Client: The target is an ATP-binding protein from Acidimicrobiales, possibly one domain of it: MRLERRAEVGRRARDAVSEHCAGRAADEVIERARFVASELVTNAFEHCTTGIVTMDVSLAGESVVVTVTSPGPNHPRGIPPVNAWRIPPATNPSGRGLGMIRLVADEVIVDAGQSPDGVHRWQAVTVFMSPDHD

The starting nanobody, numbered sequentially along its chain: QVQLVESGGGLVQAGGSLRLSCAASGSTSHIYLMGWYRQAPGKQRDFLAVIHRGGITFYADSVKGRFTISRDNAKNTAYLQMNSLKVEDTAVYYCAAFDLFNGLHEYWGQGTQVTVSS

Modelled complex:
């Protein structure tokens, strides 16, 4: 879905996840997916001022998959490789939301691309969440 | 509002063990993650471990194999078992709790001192 730059965009992302996944995934997976969607969308709008942000929510068996695509990368403000996402310290580190996503995700993939002429750049973050099996 | 109270800190010899506890009280129904951080003098507060409501755990590389996080959901309490302690583990240890329900809300304890002597 295409998302609009608004103060409530995080809540709208959470609501869209709930609506799509209700009755189709375990409640704890939906809770994680709501958080991931909210953080990814908020991060995307913090790092771009123009262009289109889209979110896709899909179900793969018991798992929920969230993808957020945004204009980018905006150097140095692009999304770093996943292995650089640090679990945040208590003080206000840059990239805090991305680190928290690592704590609730089973897998995270960051992709980037551009049009053939290099004028239009994009990046996408895909997060996979499966039920806890404890 | 969520309040976190750490306990179990103290003085221990290198090679020894301690178990930290963190009791959460208040509006705890939406706490998904509980975890532990530490802060040595002059350094930033560093991540150690976190545990899901469902029991899945993540550890910092520096403590993997020596520290074990566990959780009792009925008591709203998280534990950090610390084995094979080293002098460099000396720090104030902080409990954290994270509510994910309507965005990220985080809560912190006041900290408990752990001192490892050689």
């Amino acid at each position: 879905m295409r998302l609009e730059r608004r103060a409530e965009v995080g809540r709208r992302a959470r609501d869209a996840v709930s609506e799509h996944c209700a009755g189709r995934a375990a409640d704890e997976v939906i809770e994680r997916a709501r958080f991931v969607a909210s953080e990814l969308v908020t991060n995307a709008f913090e790092h771009c001022t123009t262009g289109i942000v889209t979110m896709d929510v899909s179900l793969a068996g018991e798992s929920v998959v969230v993808t957020v695509t945004s204009p980018g990368p905006n150097h140095p403000r692009g999304i770093p490789p996943v292995n650089a996402w640090r679990i945040p310290p208590a003080t206000n580190p840059s990239g805090r939301g991305l680190g928290m996503i690592r704590l609730v995700a089973d897998e995270v993939i960051v992709d980037a691309g551009q049009s053939p002429d290099g004028v239009h750049r994009w990046q996408a973050v895909t997060v996979f969440m499966s039920p806890d099996h404890d | 509002q969520v309040q976190l109270v750490e306990s179990g800190g103290g003085l221990v010899q290198a090679g020894g063990s301690l178990r930290l506890s963190c009791a959460a009280s208040g509006s705890t129904s939406h706490i998904y993650l509980m975890g532990w951080y530490r802060q040595a003098p002059g350094k930033q507060r560093d991540f150690l471990a976190v545990i899901h409501r469902g029991g899945i755990t993540f550890y910092a590389d520096s403590v993997k194999g020596r520290f074990t996080i566990s959780r009792d959901n009925a008591k709203n309490t998280a534990y950090l078992q610390m084995n094979s302690l080293k002098v460099e583990d000396t720090a104030v240890y902080y409990c954290a709790a994270f509510d994910l329900f309507n965005g990220l809300h985080e809560y912190w304890g006041q900290g408990t001192q752990v001192t490892v002597s050689s």

Consultant: All structures and binding outcomes here are computed predictions, not measurements.

Client: If the starting nanobody acquires F58W/L100I/L104F, which way does binding move?

Consultant: Sharply downward, the predictions say. Originally, its F58 in CDR2 rests on target L103, while CDR3's L100 and L104 meet target F35, with L104 also reaching M100. The variant has no reliable pose. Larger rings may crowd these hydrophobic patches, but no single mutation can be blamed. The starting design remains the incumbent.

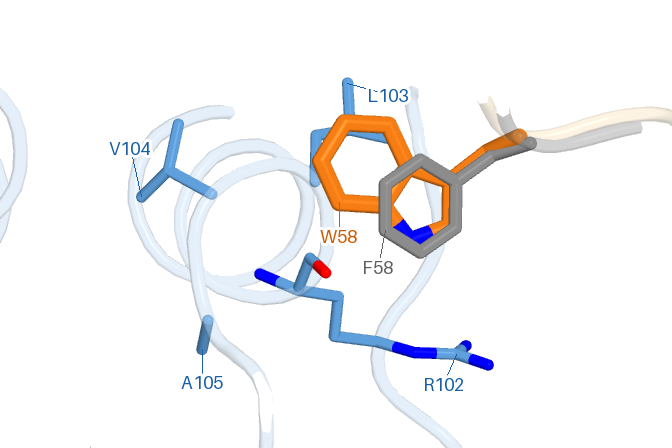
F58W near target R102, L103 and V104, with the old side chain gray, the new one orange and target residues blue. In every panel, a dashed line is a polar contact in that particular model; the text goes by what most predictions agree on, which may be fewer bonds.

Client: Does the nanobody bind better with Y32F?

Consultant: No, it is predicted to be far worse. In CDR1, Y32 hydrogen-bonds to target E28 and D132 and lies against E31 and R32. Without its hydroxyl, no convincing pose emerges, suggesting that those bonds anchor this design. The mutation is dropped.

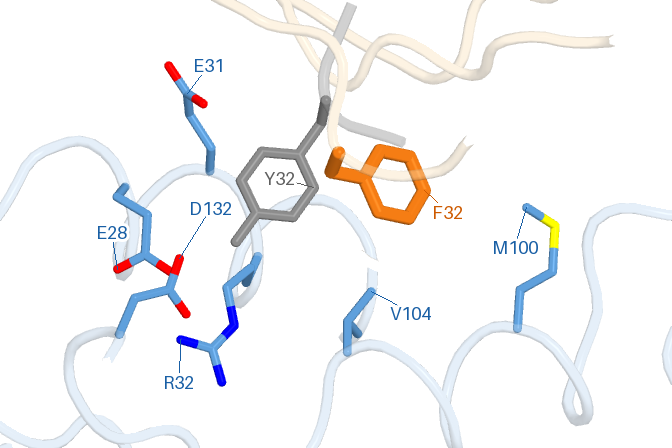
Y32F beside target E28, E31, R32 and D132.

Client: What does Y32F/H52R/G54S do to the strength of the complex?

Consultant: It strengthens the modelled complex, and all three mutations carry forward. In CDR2, H52 hydrogen-bonds to target D132 and the L103 backbone. R52 instead forms a salt bridge with D132 and bonds to the backbone of target L103, V104 and A105, despite the like charge of target R32 nearby. S54 adds a hydrogen bond to D132, which glycine only grazes, and F32 settles against target R32 and V104. Since Y32F fares badly alone, the new CDR2 bonds plausibly compensate for the missing hydroxyl.

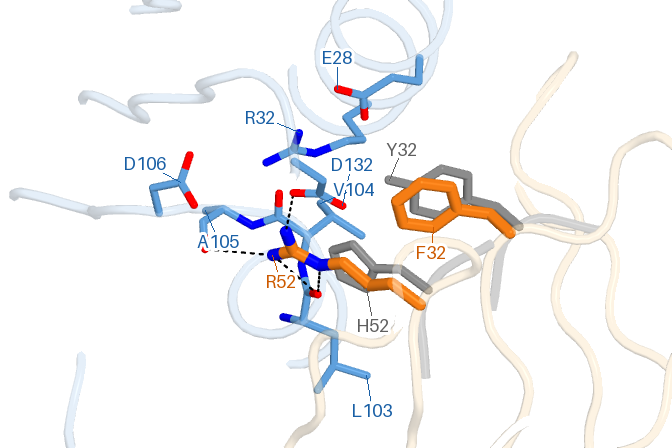
H52R and Y32F among target R32, L103, V104, A105 and D132.

Client: Suppose the incumbent gains L33D/N102I/L104G/E106R. Where does binding go?

Consultant: Most likely far downward, so the incumbent stays. Its L33 touches target L103, N102 hydrogen-bonds to target R34, L104 covers target F35 and M100, and E106 pairs with target R96. The variant cannot be placed with confidence. Stripping hydrophobic contacts and facing one arginine with another could both contribute.

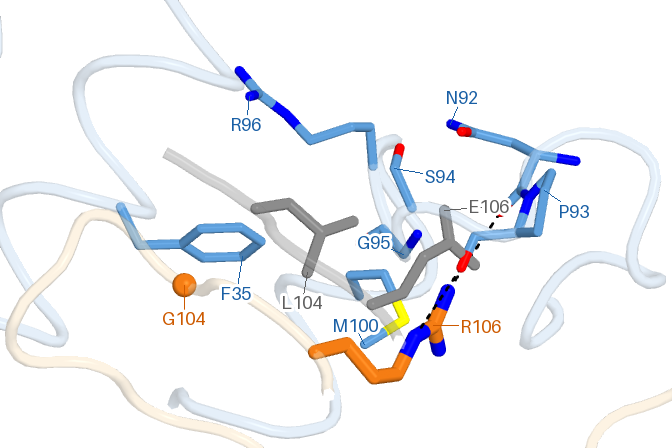
E106R and L104G near target F35, R96 and M100.

Client: Is binding any better with N102G?

Consultant: Yes, the prediction improves, making this the incumbent. CDR3 trades the N102 hydrogen bond to target R34 for a G102 backbone bond to target E31, and binder F101 loses its backbone bond to R34. Framework Y37 and Q44 gain contacts with target A90 and P89, respectively. Glycine's flexibility may let the loop, and with it the nanobody, sit more comfortably.

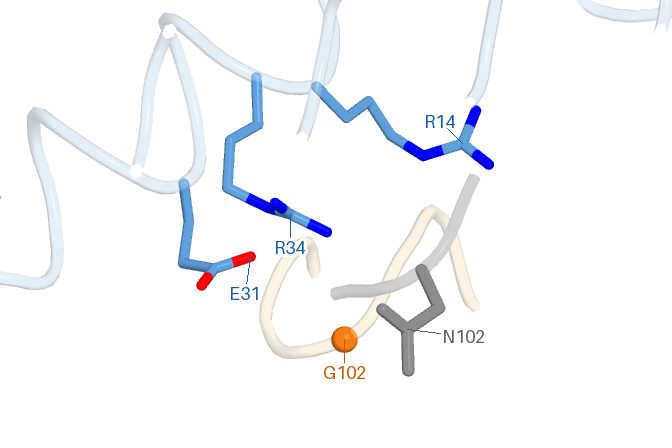
N102G near target R14, E31 and R34.

Client: How does R53H affect the complex?

Consultant: Predicted strength hardly changes, and the mutation is not kept. This CDR2 arginine pairs with target E31 in the starting design, but in the incumbent it only brushes target D132 and D134, as does histidine. It seems to have little left to lose.

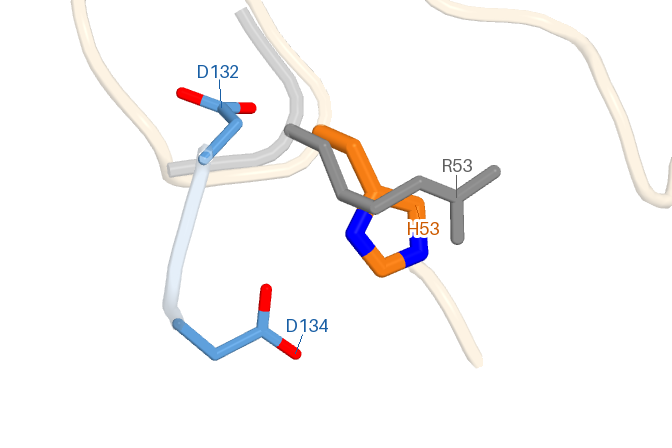
R53H beside target D132 and D134.

Client: If we add F98Y/F101Y/G103L/L104M, which direction does binding take?

Consultant: Upward, most likely, and all four CDR3 mutations join the incumbent. Y98 and Y101 keep the phenylalanines' contacts with target M100 and E31, respectively. Binder L103 reaches target R14, whereas glycine merely skims E31. Like the leucine it replaces, M104 touches target F35, but it adds target V104 and a backbone hydrogen bond to R96. Binder L100 shifts from target F35 and V104 toward E28 and E31. A better overall loop fit is plausible, though the credit cannot be divided.

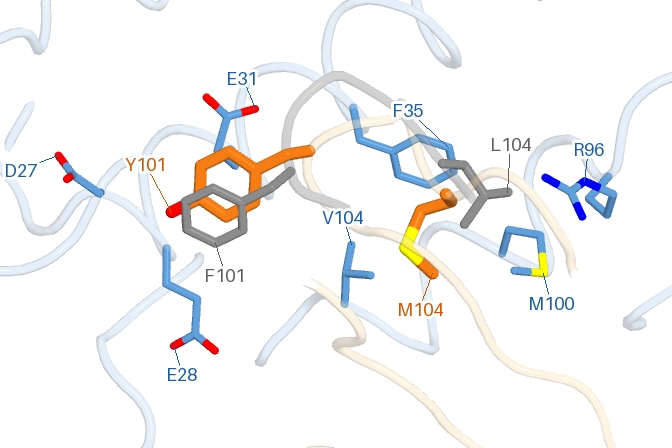
L104M and F101Y among target E31, F35, R96 and V104.

Client: Does F32P/Y98E/L100H/Y101F give better binding?

Consultant: No, much worse in the prediction, so it is set aside. The incumbent's F32, Y98 and L100 together cover target E28, E31, R32, M100 and V104, and none of their replacements holds a steady contact. The pose shifts, with F101 spreading from target E31 onto R32 and V104, and binder R52 losing its bond to the target L103 backbone. Losing so much nonpolar packing probably unseats the nanobody.

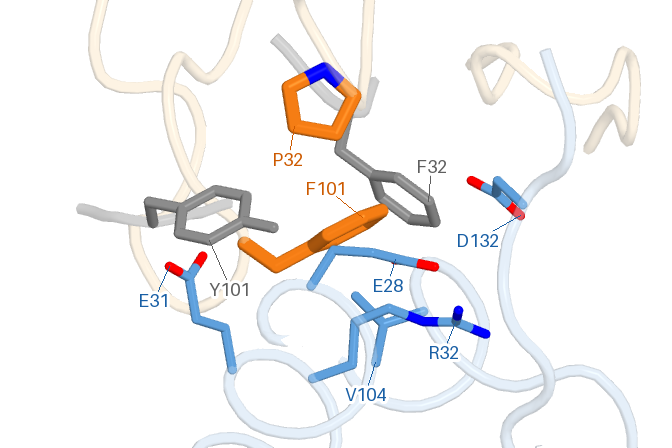
Y101F and F32P near target E28, E31, R32 and V104, with the old binder laid onto the new pose.

Client: What does F32Y/R52F/L100Y do to the complex?

Consultant: It greatly weakens predicted binding, and the incumbent stands. The nanobody docks differently: Y32 moves to target F35, F52 lies on target E31, F35 and V104, and Y100 leaves its helix contacts for a backbone bond with target R14. Phenylalanine cannot reproduce R52's backbone bonds or its salt bridges, which in the incumbent reach both target D106 and D132. That may explain the rearrangement.

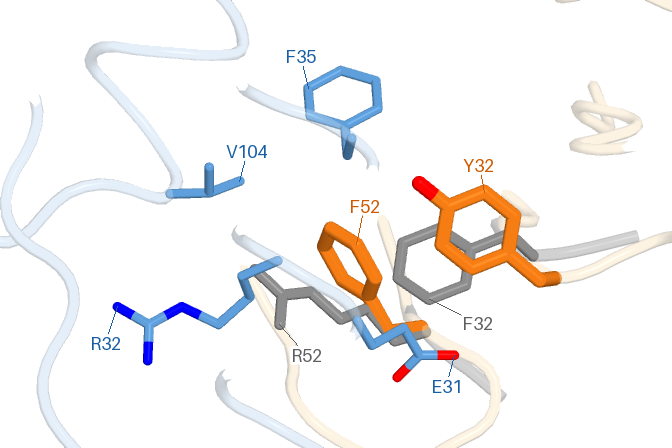
R52F and F32Y near target E31, R32, F35 and V104, with the old binder laid onto the new pose.

Client: Say the incumbent takes on F32I/L33F/Y101F. Which way does binding go?

Consultant: Steeply downward, by prediction, and nothing is kept. Of F32's contacts with target E28, R32 and V104, I32 retains only E28. F33 touches target V104 as well as L103, and F101 stays on target E31. Binder R52 loses its contact with target V104 and its bond to the A105 backbone, so reshaping CDR1 may disturb the neighboring anchor.

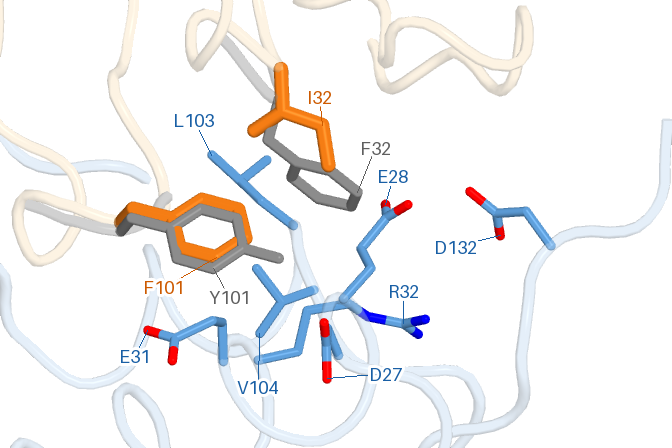
F32I and Y101F near target E28, E31, R32 and V104.

Client: Does the nanobody bind better with R52K?

Consultant: No, modelled binding is worse, so arginine stays. Lysine keeps the backbone bonds to target L103 and A105 but loses both salt bridges, and binder S54 lets go of target D132. Positive charge alone seems insufficient: arginine's broad guanidinium group can engage more partners at once.

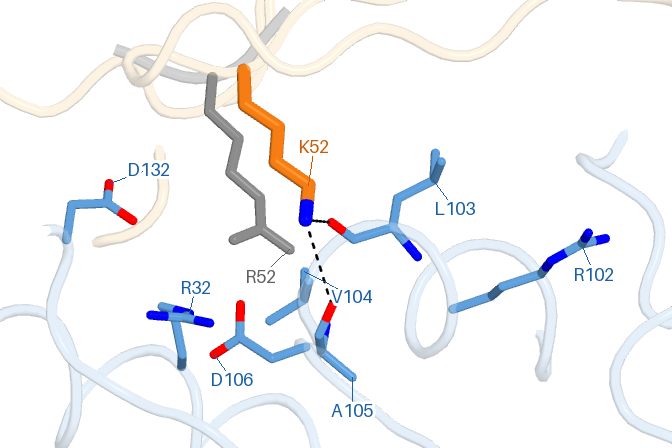
R52K beside target L103, A105, D106 and D132.

Client: What happens to the complex with F32D/R52V/I56R/Y98V?

Consultant: It is predicted to weaken greatly, leaving the incumbent in place. No dependable pose appears. The variant removes R52's polar network and the rings lying on target V104 and M100, and places aspartate near target E28, all plausible costs. I56, in CDR2, scarcely reaches target D132 to begin with.

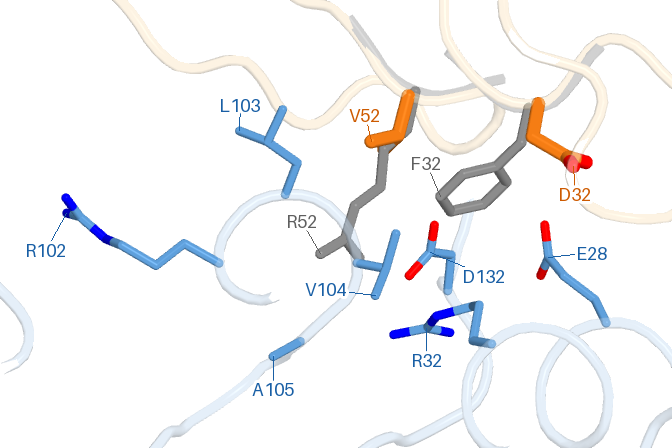
R52V and F32D near target E28, R32, V104 and D132, with the variant laid onto the earlier design's pose.

Client: Were the incumbent to acquire F32W/L33I/Y98D, where would binding head?

Consultant: Far downward, most likely, so it is passed over. W32 preserves phenylalanine's contacts and adds a hydrogen bond to target E28, while I33 still meets target L103. The clear loss is Y98's contact with target M100, a nonpolar partner that aspartate fails to hold. That makes Y98D the leading suspect, though it is not isolated.

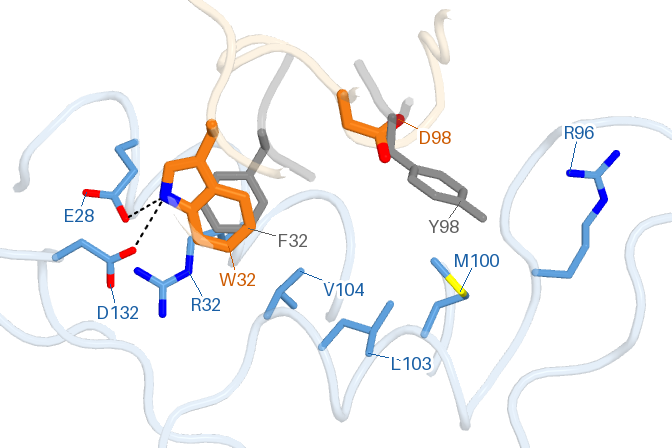
F32W and Y98D near target E28, R32, M100 and V104.

Client: Is binding better with F58D/L100G/Y101K?

Consultant: No, the prediction is worse, and the incumbent holds. F58 spans target I87, R102 and L103; D58 forms a salt bridge with R102 and keeps L103 but loses I87. G100 gives up nearly all of leucine's contact with target E28, E31 and R32, while K101 stays against E31. The new charge pair and some extra CDR3 contacts apparently fail to repay the lost packing.

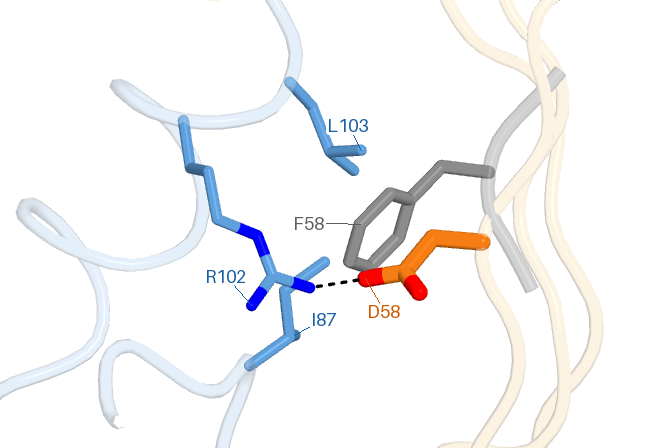
F58D beside target I87, R102 and L103.

Client: What does F32D/L33F/L100Q do to the strength of the complex?

Consultant: It severely weakens the predicted interaction, with no trustworthy pose, and is discarded. Binder F32 and L100 both lie against target E28 and R32, probably using the carbon stretches of those charged side chains. Polar replacements may suit that surface poorly, and F33 adds bulk where leucine meets target L103.

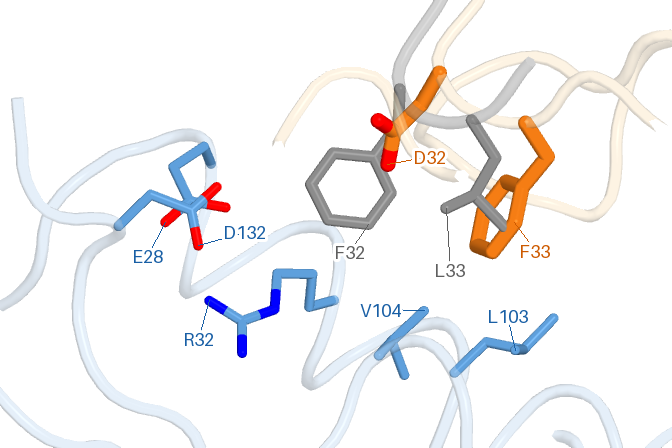
F32D and L33F near target E28, R32, L103 and V104.

Client: Which design comes out best overall?

Consultant: The one carrying Y32F/H52R/G54S/F98Y/F101Y/N102G/G103L/L104M. It has a confidently modelled interface and is predicted to bind far better than the start: QVQLVESGGGLVQAGGSLRLSCAASGSTSHIFLMGWYRQAPGKQRDFLAVIRRSGITFYADSVKGRFTISRDNAKNTAYLQMNSLKVEDTAVYYCAAYDLYGLMHEYWGQGTQVTVSS

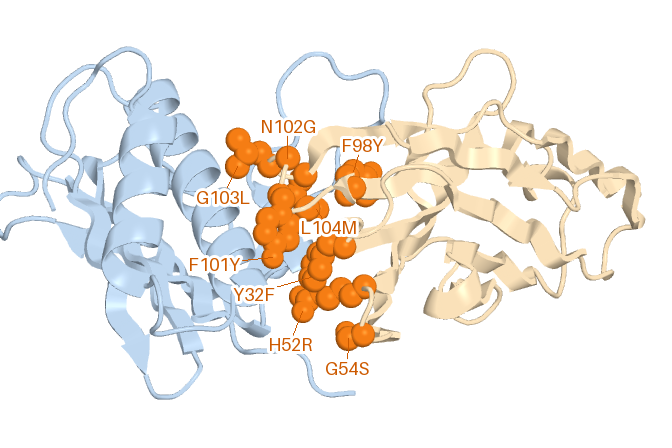
The whole final complex, with the target pale blue, the binder pale orange and side chains that differ from the start as orange spheres.

Client: What does this target want from a binder?

Consultant: The predictions favor a polar anchor surrounded by nonpolar packing. The anchor is arginine at binder 52, engaging target D106, D132 and the L103 and A105 backbone, with serine at 54 also bonding to D132. With that support, phenylalanine suits binder 32.

In CDR3, they favor an aromatic at 98 against target M100, leucine at 100 along the target's E28 to R32 stretch, and glycine at 102. Binder Y101, L103 and M104 are favored as part of a group, meeting target E31, R14 and F35, respectively. Binder L33, V50 and F58 cover target L103, while framework Q44, R45, F47 and W108 hold the target's I87 to A90 loop. Binder 53 tolerates histidine.

They disfavor replacing R52, even with lysine, and removing the Y32 hydroxyl without the CDR2 changes. Variants with acidic residues at binder 32, 33, 58 or 98, or without leucine at 100, also fare poorly, although those mutations always come in combination.